Biochemist: The target is a phage tail assembly protein from unclassified Caudoviricetes, possibly just one domain.

Target sequence: MSDLVIELKKPYIFEGEEFKVIDLSGLENLTGVDLIAAKKQFTQGGNFSAVLSVDPEYCAILAAKVLKQPDEFITYMPAHLYTKVTSRVTGFLNGGDE

Starting antibody Fv, with heavy (HC) and light (LC) chains each numbered sequentially: VH: QVQLQESGAELVRPGASVKLSCKASGYTNLYYDVNWVKQRPGQGLEWIGNISPKYGTTNYNQKFKDKATLTVDKSSNTAYIQLSSPTSEDSAVYYCTREAANVYYWGQGTTLTVSA VL: DIQLTQSPALMSASPGEKVTMTCSASSSVYSVYWYQQKPRSSPKPWIYLTKYLVSGVPARFSGSGSGTSYSLTISSMEAEDAATYYCQQNYNDRLTFGGGTKLELK

This is the structural model for those sequences.
Amino acid sequence: MSDLVIELKKPYIFEGEEFKVIDLSGLENLTGVDLIAAKKQFTQGGNFSAVLSVDPEYCAILAAKVLKQPDEFITYMPAHLYTKVTSRVTGFLNGGDE
Amino acid sequence: QVQLQESGAELVRPGASVKLSCKASGYTNLYYDVNWVKQRPGQGLEWIGNISPKYGTTNYNQKFKDKATLTVDKSSNTAYIQLSSPTSEDSAVYYCTREAANVYYWGQGTTLTVSA
Amino acid sequence: DIQLTQSPALMSASPGEKVTMTCSASSSVYSVYWYQQKPRSSPKPWIYLTKYLVSGVPARFSGSGSGTSYSLTISSMEAEDAATYYCQQNYNDRLTFGGGTKLELK
């Protein structure tokens, strides 16, 4: 079972849509071009991080991209879901699944 | 609720270029790709390609890369498929389909008939 | 692109029978989606992400599988279940469909 597919016990509601699953499997299709574009977006927001792959805000940008959602889809998540999603992205980028 | 409205049935002569449309309603973001699918009478489903409404980027099934051109009008949330030099082999129902919350919703289909 | 092979192409079942049809992928995919199509109608979303029923789909339907092997099961056939069923995958944002399984009422 892939740890990139997150089943939700309580559905996440975003802009009238009900999400029972957060499917991050699209992370496997990311390239360096995608990471560079996300870094540009991250720095334009006034952010800095010495290690981008562990920065939740950077990981949130990547998560929104692969989920094909606006950034608010991730940032409006309940805190535990936000942390779970961004941690899974960190685990993926660092060469391991969580 | 998300809905996809496709343009009406078309009858065209061979070689006369045709453009079909798919208008989305109930979608709140521009990131969901619009996929086009062909179904000939009594046959299965063939993916033609997709287009990102946000970025305008396309992916094509190699079989259709010289037949179909996908475009999108972001202001009207409408996607288009243009078929060049239609032949009788292009007579089919053309569906648009678009994902929302992990489910692919389908339009009602547009029947294209290319006269002999 | 990843090819999906559905088996069987055609099958019959009597009311009350258990029905199982399969979808095999030429290489691993993350999930499959299932559609029910009746004549002169668009395909209807039926099962998403391998195992979740689309709203309104009867509980007698289920989906399972992983990697290259997936299935759709009807625990007890009903007349209204006669239709053609397609599987689909979306690996790398490219869709492919199986050839379909036509399910007829015996």
């Amino acid at each position: 079972m892939s740890d990139l597919v997150i089943e939700l016990k309580k559905p996440y509601i975003f802009e009238g849509e009900e999400f029972k699953v957060i499917d991050l499997s699209g992370l496997e299709n990311l390239t360096g071009v995608d990471l560079i574009a996300a870094k540009k977006q991250f720095t334009q927001g006034g952010n800095f991080s010495a290690v981008l792959s562990v920065d939740p805000e950077y990981c949130a940008i990547l998560a929104a991209k692969v989920l094909k959602q606006p950034d608010e889809f991730i940032t409006y998540m309940p805190a535990h879901l936000y942390t779970k999603v961004t941690s899974r992205v960190t685990g993926f980028l660092n060469g391991g699944d969580e | 609720q998300v809905q996809l409205q496709e343009s009406g049935a078309e009858l065209v002569r061979p070689g006369a270029s045709v453009k079909l449309s798919c208008k989305a309603s109930g979608y709140t973001n521009l990131y969901y790709d619009v996929n086009w699918v062909k179904q000939r009478p009594g046959q299965g489903l063939e993916w033609i390609g997709n287009i990102s409404p946000k970025y305008g980027t396309t992916n094509y099934n190699q079989k259709f890369k010289d037949k179909a051109t996908l475009t999108v009008d972001k202001s009207s949330n409408t996607a288009y498929i243009q078929l060049s030099s239609p032949t009788s082999e292009d007579s089919a129902v053309y569906y648009c389909t678009r994902e929302a919350a992990n489910v692919y919703y389908w339009g009602q289909g547009t029947t294209l008939t290319v006269s002999a | 692109d990843i090819q999906l092979t559905q088996s069987p192409a055609l099958m019959s079942a009597s009311p009350g029978e258990k029905v199982t049809m399969t979808c095999s992928a030429s290489s691993s995919v993350y999930s499959v989606y299932w559609y029910q199509q009746k004549p002169r109608s668009s395909p209807k979303p039926w099962i998403y992400l391998t195992k979740y029923l689309v709203s309104g789909v009867p509980a007698r339907f289920s989906g399972s599988g992983s990697g290259t092997s997936y299935s759709l099961t009807i625990s007890s056939m009903e007349a209204e279940d006669a239709a053609t069923y397609y599987c689909q995958q979306n690996y790398n944002d490219r869709l492919t469909f199986g050839g379909g399984t036509k399910l007829e009422l015996k």

Structural biologist: The structures and binding effects we discuss are all predicted, not measured.

Biochemist: The first trial combines HC Y31R/Y32K with LC N92R. HC Y31 rests against target K68, Q69 and P70, HC Y32 hydrogen-bonds to target E17 and Q69, and LC N92 to target N29. What happens?

Structural biologist: Predicted affinity rises, making this the parent. HC R31 keeps the same neighbours, and LC R92 leans on target N29. HC K32 now hydrogen-bonds to the target's L67 backbone and lies along K68. That bond may help, but no edit can be credited individually.

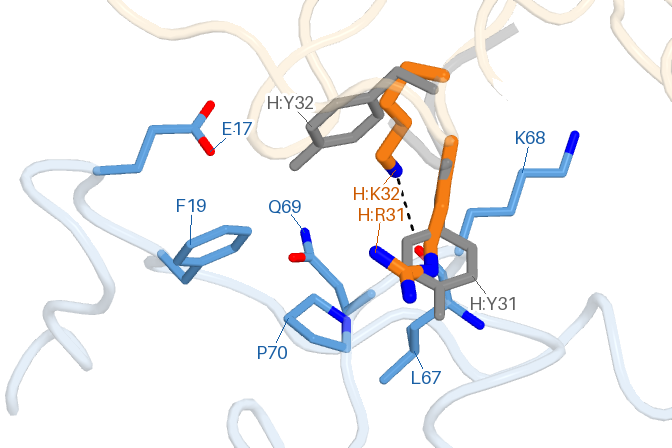
HC Y31R/Y32K near target E17, F19 and L67 to P70, with old side chains gray, new ones orange and target residues blue. Only one of the repeated predictions is pictured each time, with dashes for its possible hydrogen bonds; only those that persist from model to model count as bonds in the text.

Biochemist: What about HC K32R, replacing that lysine beside target L67 and K68?

Structural biologist: Predicted affinity falls sharply. Arginine keeps those contacts, but HC N29 loses its hydrogen bond to the target's K68 backbone. The bulkier tip may disturb the loop's fit.

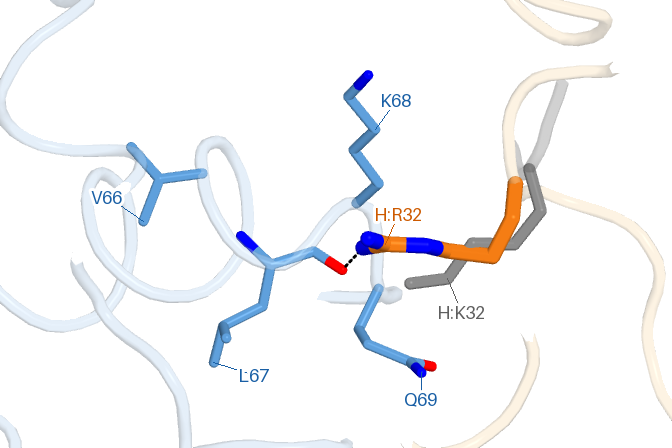
HC K32R with target V66, L67, K68 and Q69.

Biochemist: LC Y52 lies across target E7 and V21. How does LC Y52V fare?

Structural biologist: It lowers predicted affinity. Valine only grazes target V21, probably too short to cover this strand surface as the ring does.

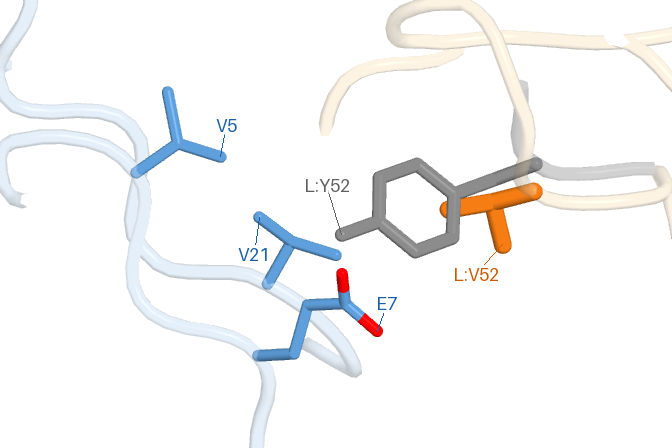
LC Y52V with target V5, E7 and V21.

Biochemist: Next is HC R31F/A100Y with LC R92S. The old residues respectively contact target K68 to P70, brush E17 and lean on N29.

Structural biologist: Predicted affinity falls. HC F31 keeps its neighbours and HC Y100 settles against target E17, while LC S92 hardly reaches target N29. Losing the arginines may matter, but the effects are entangled.

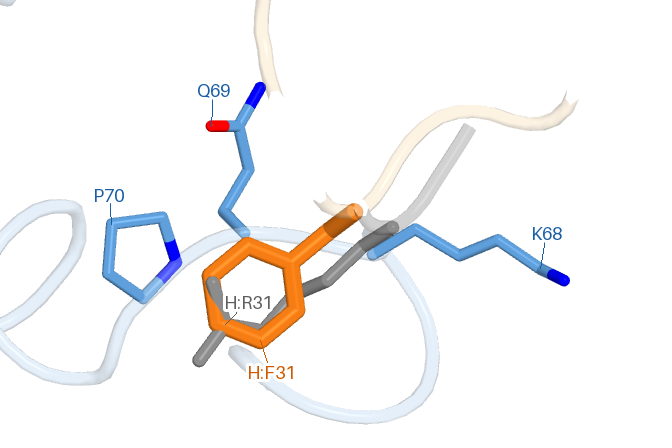
HC R31F with target K68, Q69 and P70.

Biochemist: And HC N102V, where asparagine hydrogen-bonds to the target's V21 backbone?

Structural biologist: There is a large fall in predicted affinity. Valine only skims target V21 and D23, and its side chain cannot hydrogen-bond. It likely removes an anchor, for which a new bond between LC Y30 and target N29 does not compensate.

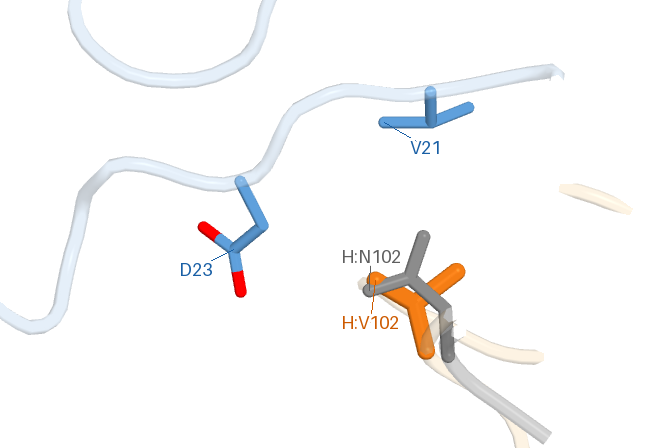
HC N102V with target V21 and D23.

Biochemist: LC Y30 sits against target S25 and E28. What does LC Y30P do?

Structural biologist: Predicted affinity rises, and the proline joins the parent. It touches only target S25, so contacts don't explain the gain. Perhaps it stiffens the first LC binding loop in a suitable shape.

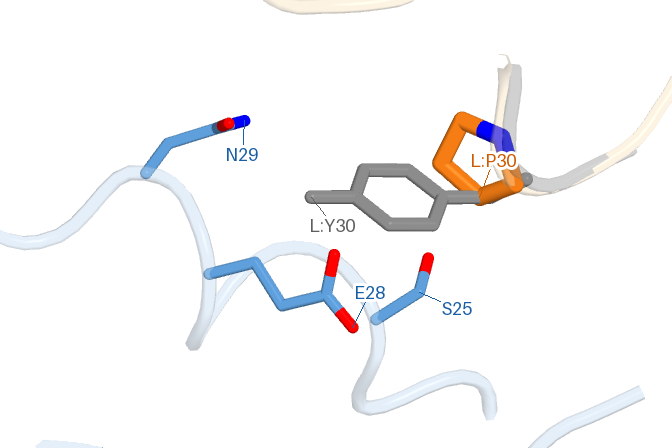
LC Y30P with target S25, E28 and N29.

Biochemist: How about HC D33P, at the aspartate forming a salt bridge with target K68?

Structural biologist: Predicted affinity holds about level, and the parent stays. Proline nestles against the lysine, so nonpolar contact may substitute for the charge pair.

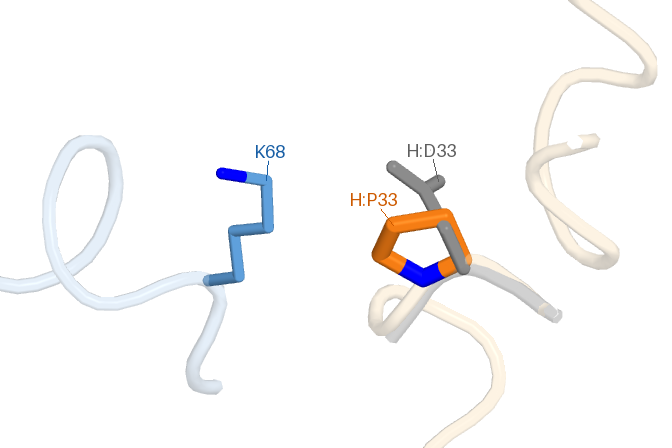
HC D33P with target K68.

Biochemist: Now HC R31Y/A101V with LC L49P. HC R31 contacts target K68 to P70, HC A101 meets target F19, and LC L49 covers target V21 and D23.

Structural biologist: Together they send predicted affinity far down. HC Y31 keeps its neighbours, HC V101 adds target E17, and LC K51 gains a salt bridge to target E7. But LC P49 only brushes target D23. Uncovering target V21 is a plausible cost, though not isolated.

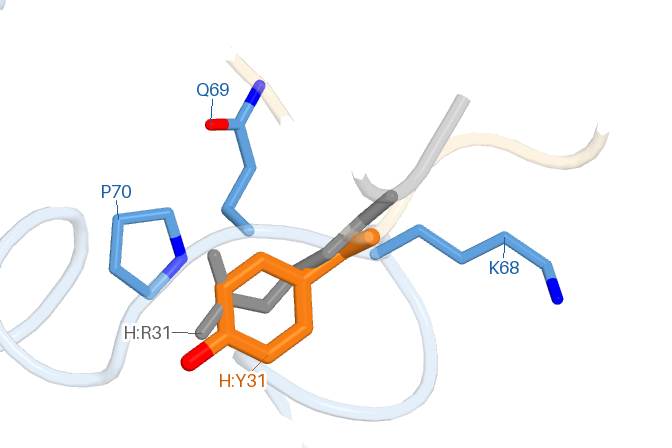
HC R31Y with target K68, Q69 and P70.

Biochemist: LC V29 has no lasting contact with the target. What comes of LC V29I?

Structural biologist: Predicted affinity is essentially unchanged. Isoleucine also stays clear of the target, and the parent keeps valine.

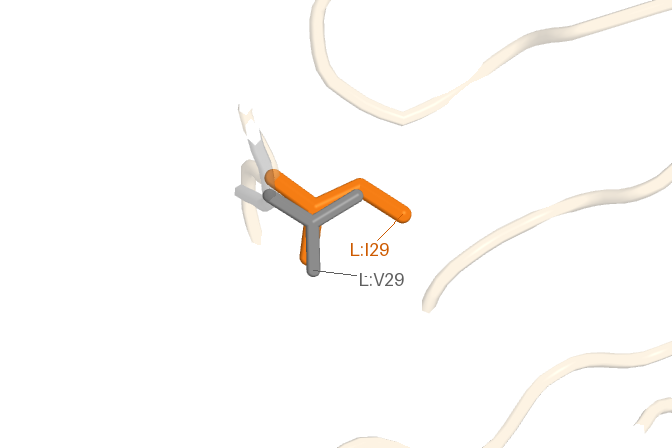
LC V29I, with no target residue near enough to draw.

Biochemist: Take HC N29Q/R31V with LC L49F. HC N29 hydrogen-bonds to target Q69 and the K68 backbone, HC R31 contacts target K68 to P70, and LC L49 covers target V21 and D23.

Structural biologist: Predicted affinity falls steeply. HC Q29 trades its hydrogen bonds for contact with target P70, which HC V31 lets go. LC F49 additionally reaches target V5, while LC Y52 slips from target E7 to K20. The lost bonds may hurt, but the blame cannot be divided.

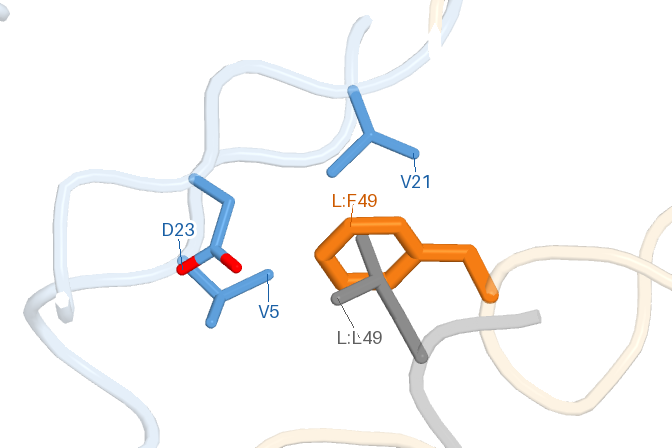
LC L49F with target V5, V21 and D23.

Biochemist: What of HC D33P/V103I with LC V29I? Of those, only HC D33 engages the target, through its salt bridge to K68.

Structural biologist: Predicted affinity hardly moves, so the parent stands. Proline again rests against target K68, and neither isoleucine engages the target. This supports the salt bridge being replaceable.

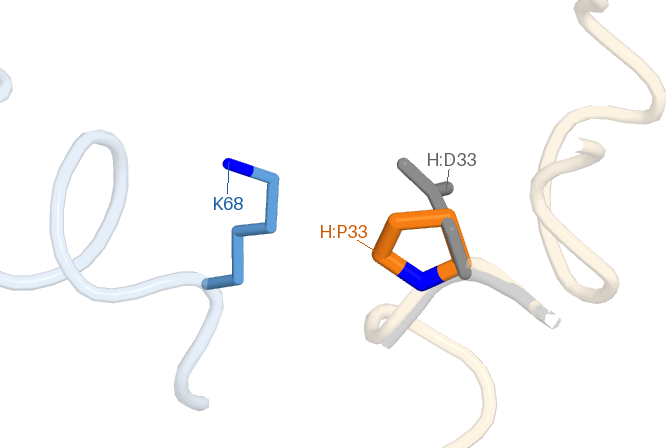
HC D33P with target K68.

Biochemist: LC Y48, in the framework, lightly touches target K20 and V21. What follows from LC Y48R?

Structural biologist: A large fall in predicted affinity. Arginine only grazes target K20, and HC N102 loses its bond to the target's V21 backbone. The tyrosine may support the surrounding interface, and a positive charge near lysine could add repulsion.

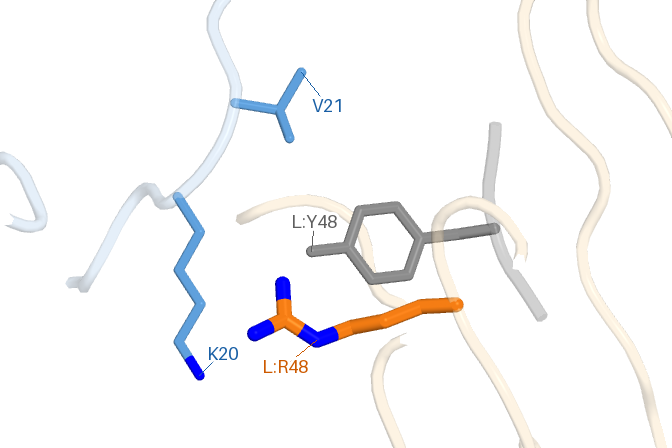
LC Y48R with target K20 and V21.

Biochemist: And LC Y48H, putting a smaller ring in place of that tyrosine beside target K20 and V21?

Structural biologist: Predicted affinity falls heavily here too. Histidine makes no persistent target contact. It is usually neutral, so lost size or shape is a likelier shared cause than charge.

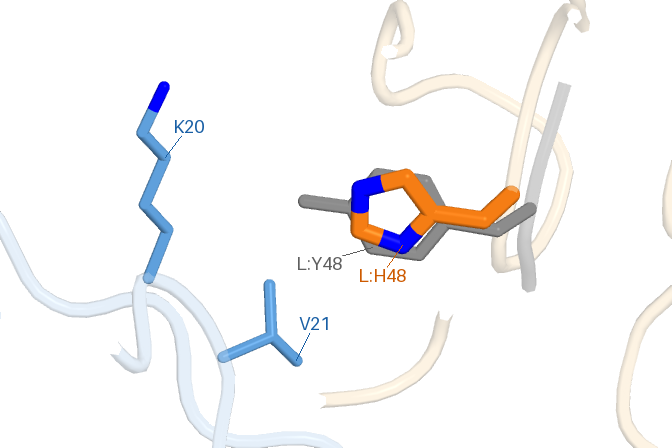
LC Y48H with target K20 and V21.

Biochemist: What does LC Y52D do, replacing the ring over target E7 and V21?

Structural biologist: It cuts predicted affinity sharply. Aspartate forms a salt bridge with target K20, but the binder repositions. Despite new contacts elsewhere, HC A101 leaves target F19, HC N102 leaves target V21, and LC P30 leaves target S25. As with valine, the ring's coverage seems to be missed.

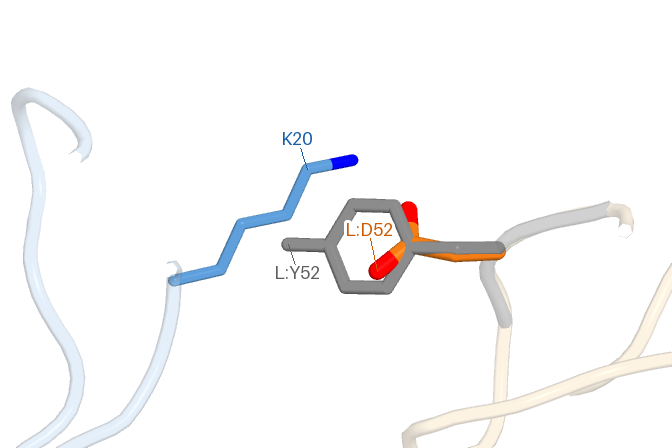
LC Y52D with target K20, the old binder superimposed on the new pose.

Biochemist: HC K32 bonds to the target's L67 backbone and flanks K68. How does HC K32S compare?

Structural biologist: Predicted affinity falls a long way. Serine loses both interactions, although HC T28 gains contact with target E15. With arginine also disfavored, this site seems to suit lysine's long, slender reach.

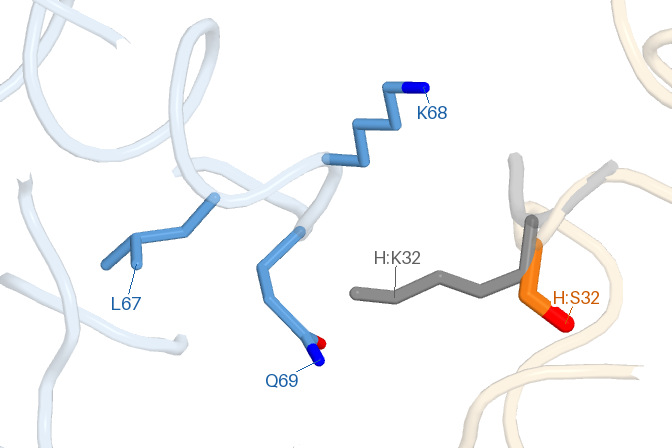
HC K32S with target L67, K68 and Q69.

Biochemist: Consider HC N29Y/R31Y with LC S31W. HC N29 bonds to target K68 and Q69, HC R31 contacts target K68 to P70, and LC S31 has no regular target partner.

Structural biologist: Predicted affinity falls, and the binder sits differently. HC Y29 just brushes target E15, HC Y31 retains only target P70, and LC W31 meets target D23 and K68. HC K32 switches its backbone bond from target L67 to K68, and the HC D33 salt bridge breaks. The added bulk may force this rearrangement, though no single edit is implicated.

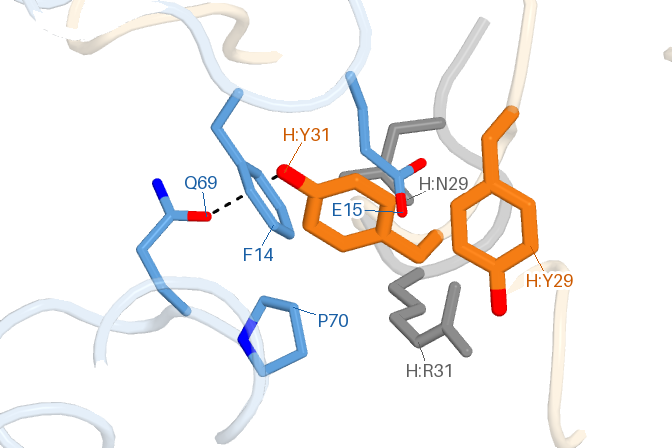
HC N29Y/R31Y with target F14, E15, Q69 and P70, the old binder superimposed on the new pose.

Biochemist: And LC Y48I, at the tyrosine that skims target K20 and V21?

Structural biologist: Predicted affinity falls, though less than with arginine or histidine. Isoleucine has no sustained target contact, but its hydrophobic bulk may partly replace the ring's structural support.

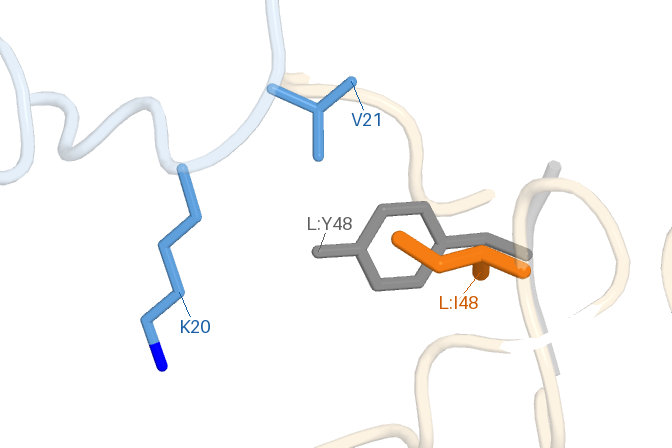
LC Y48I with target K20 and V21.

Biochemist: Which design is best overall?

Structural biologist: The one carrying HC Y31R/Y32K and LC Y30P/N92R. Its predicted affinity is far above the start's, and its interface is modelled with confidence.

Final sequences: VH: QVQLQESGAELVRPGASVKLSCKASGYTNLRKDVNWVKQRPGQGLEWIGNISPKYGTTNYNQKFKDKATLTVDKSSNTAYIQLSSPTSEDSAVYYCTREAANVYYWGQGTTLTVSA VL: DIQLTQSPALMSASPGEKVTMTCSASSSVPSVYWYQQKPRSSPKPWIYLTKYLVSGVPARFSGSGSGTSYSLTISSMEAEDAATYYCQQNYRDRLTFGGGTKLELK

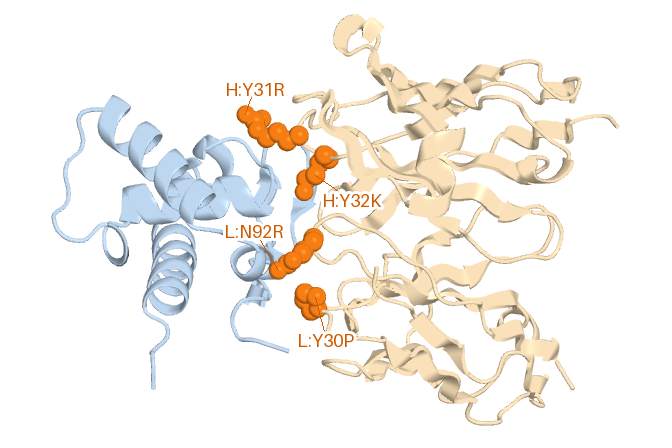
The whole final complex, with the target pale blue, the binder pale orange and side chains that differ from the start as orange spheres.

Biochemist: So what does this target want from a binder?

Structural biologist: The predictions favor hydrogen bonds to its backbone: lysine at HC 32 reaching target L67, and asparagine at HC 102 reaching target V21. Asparagine at HC 29 bonds to target K68 and Q69, with arginine at HC 31 alongside, though both were changed only in combinations. HC 33 accepts aspartate or proline against target K68.

On the strand surface, they favor tyrosine at LC 52 over target E7 and V21, and tyrosine at LC 48 despite its light contact. Leucine at LC 49 covers target V21 and D23, and alanine at HC 101 meets target F19, though neither is tested alone. Proline suits LC 30 beside target S25.

They argue against arginine or serine at HC 32, valine at HC 102, and replacing either of those LC tyrosines, even to gain a salt bridge.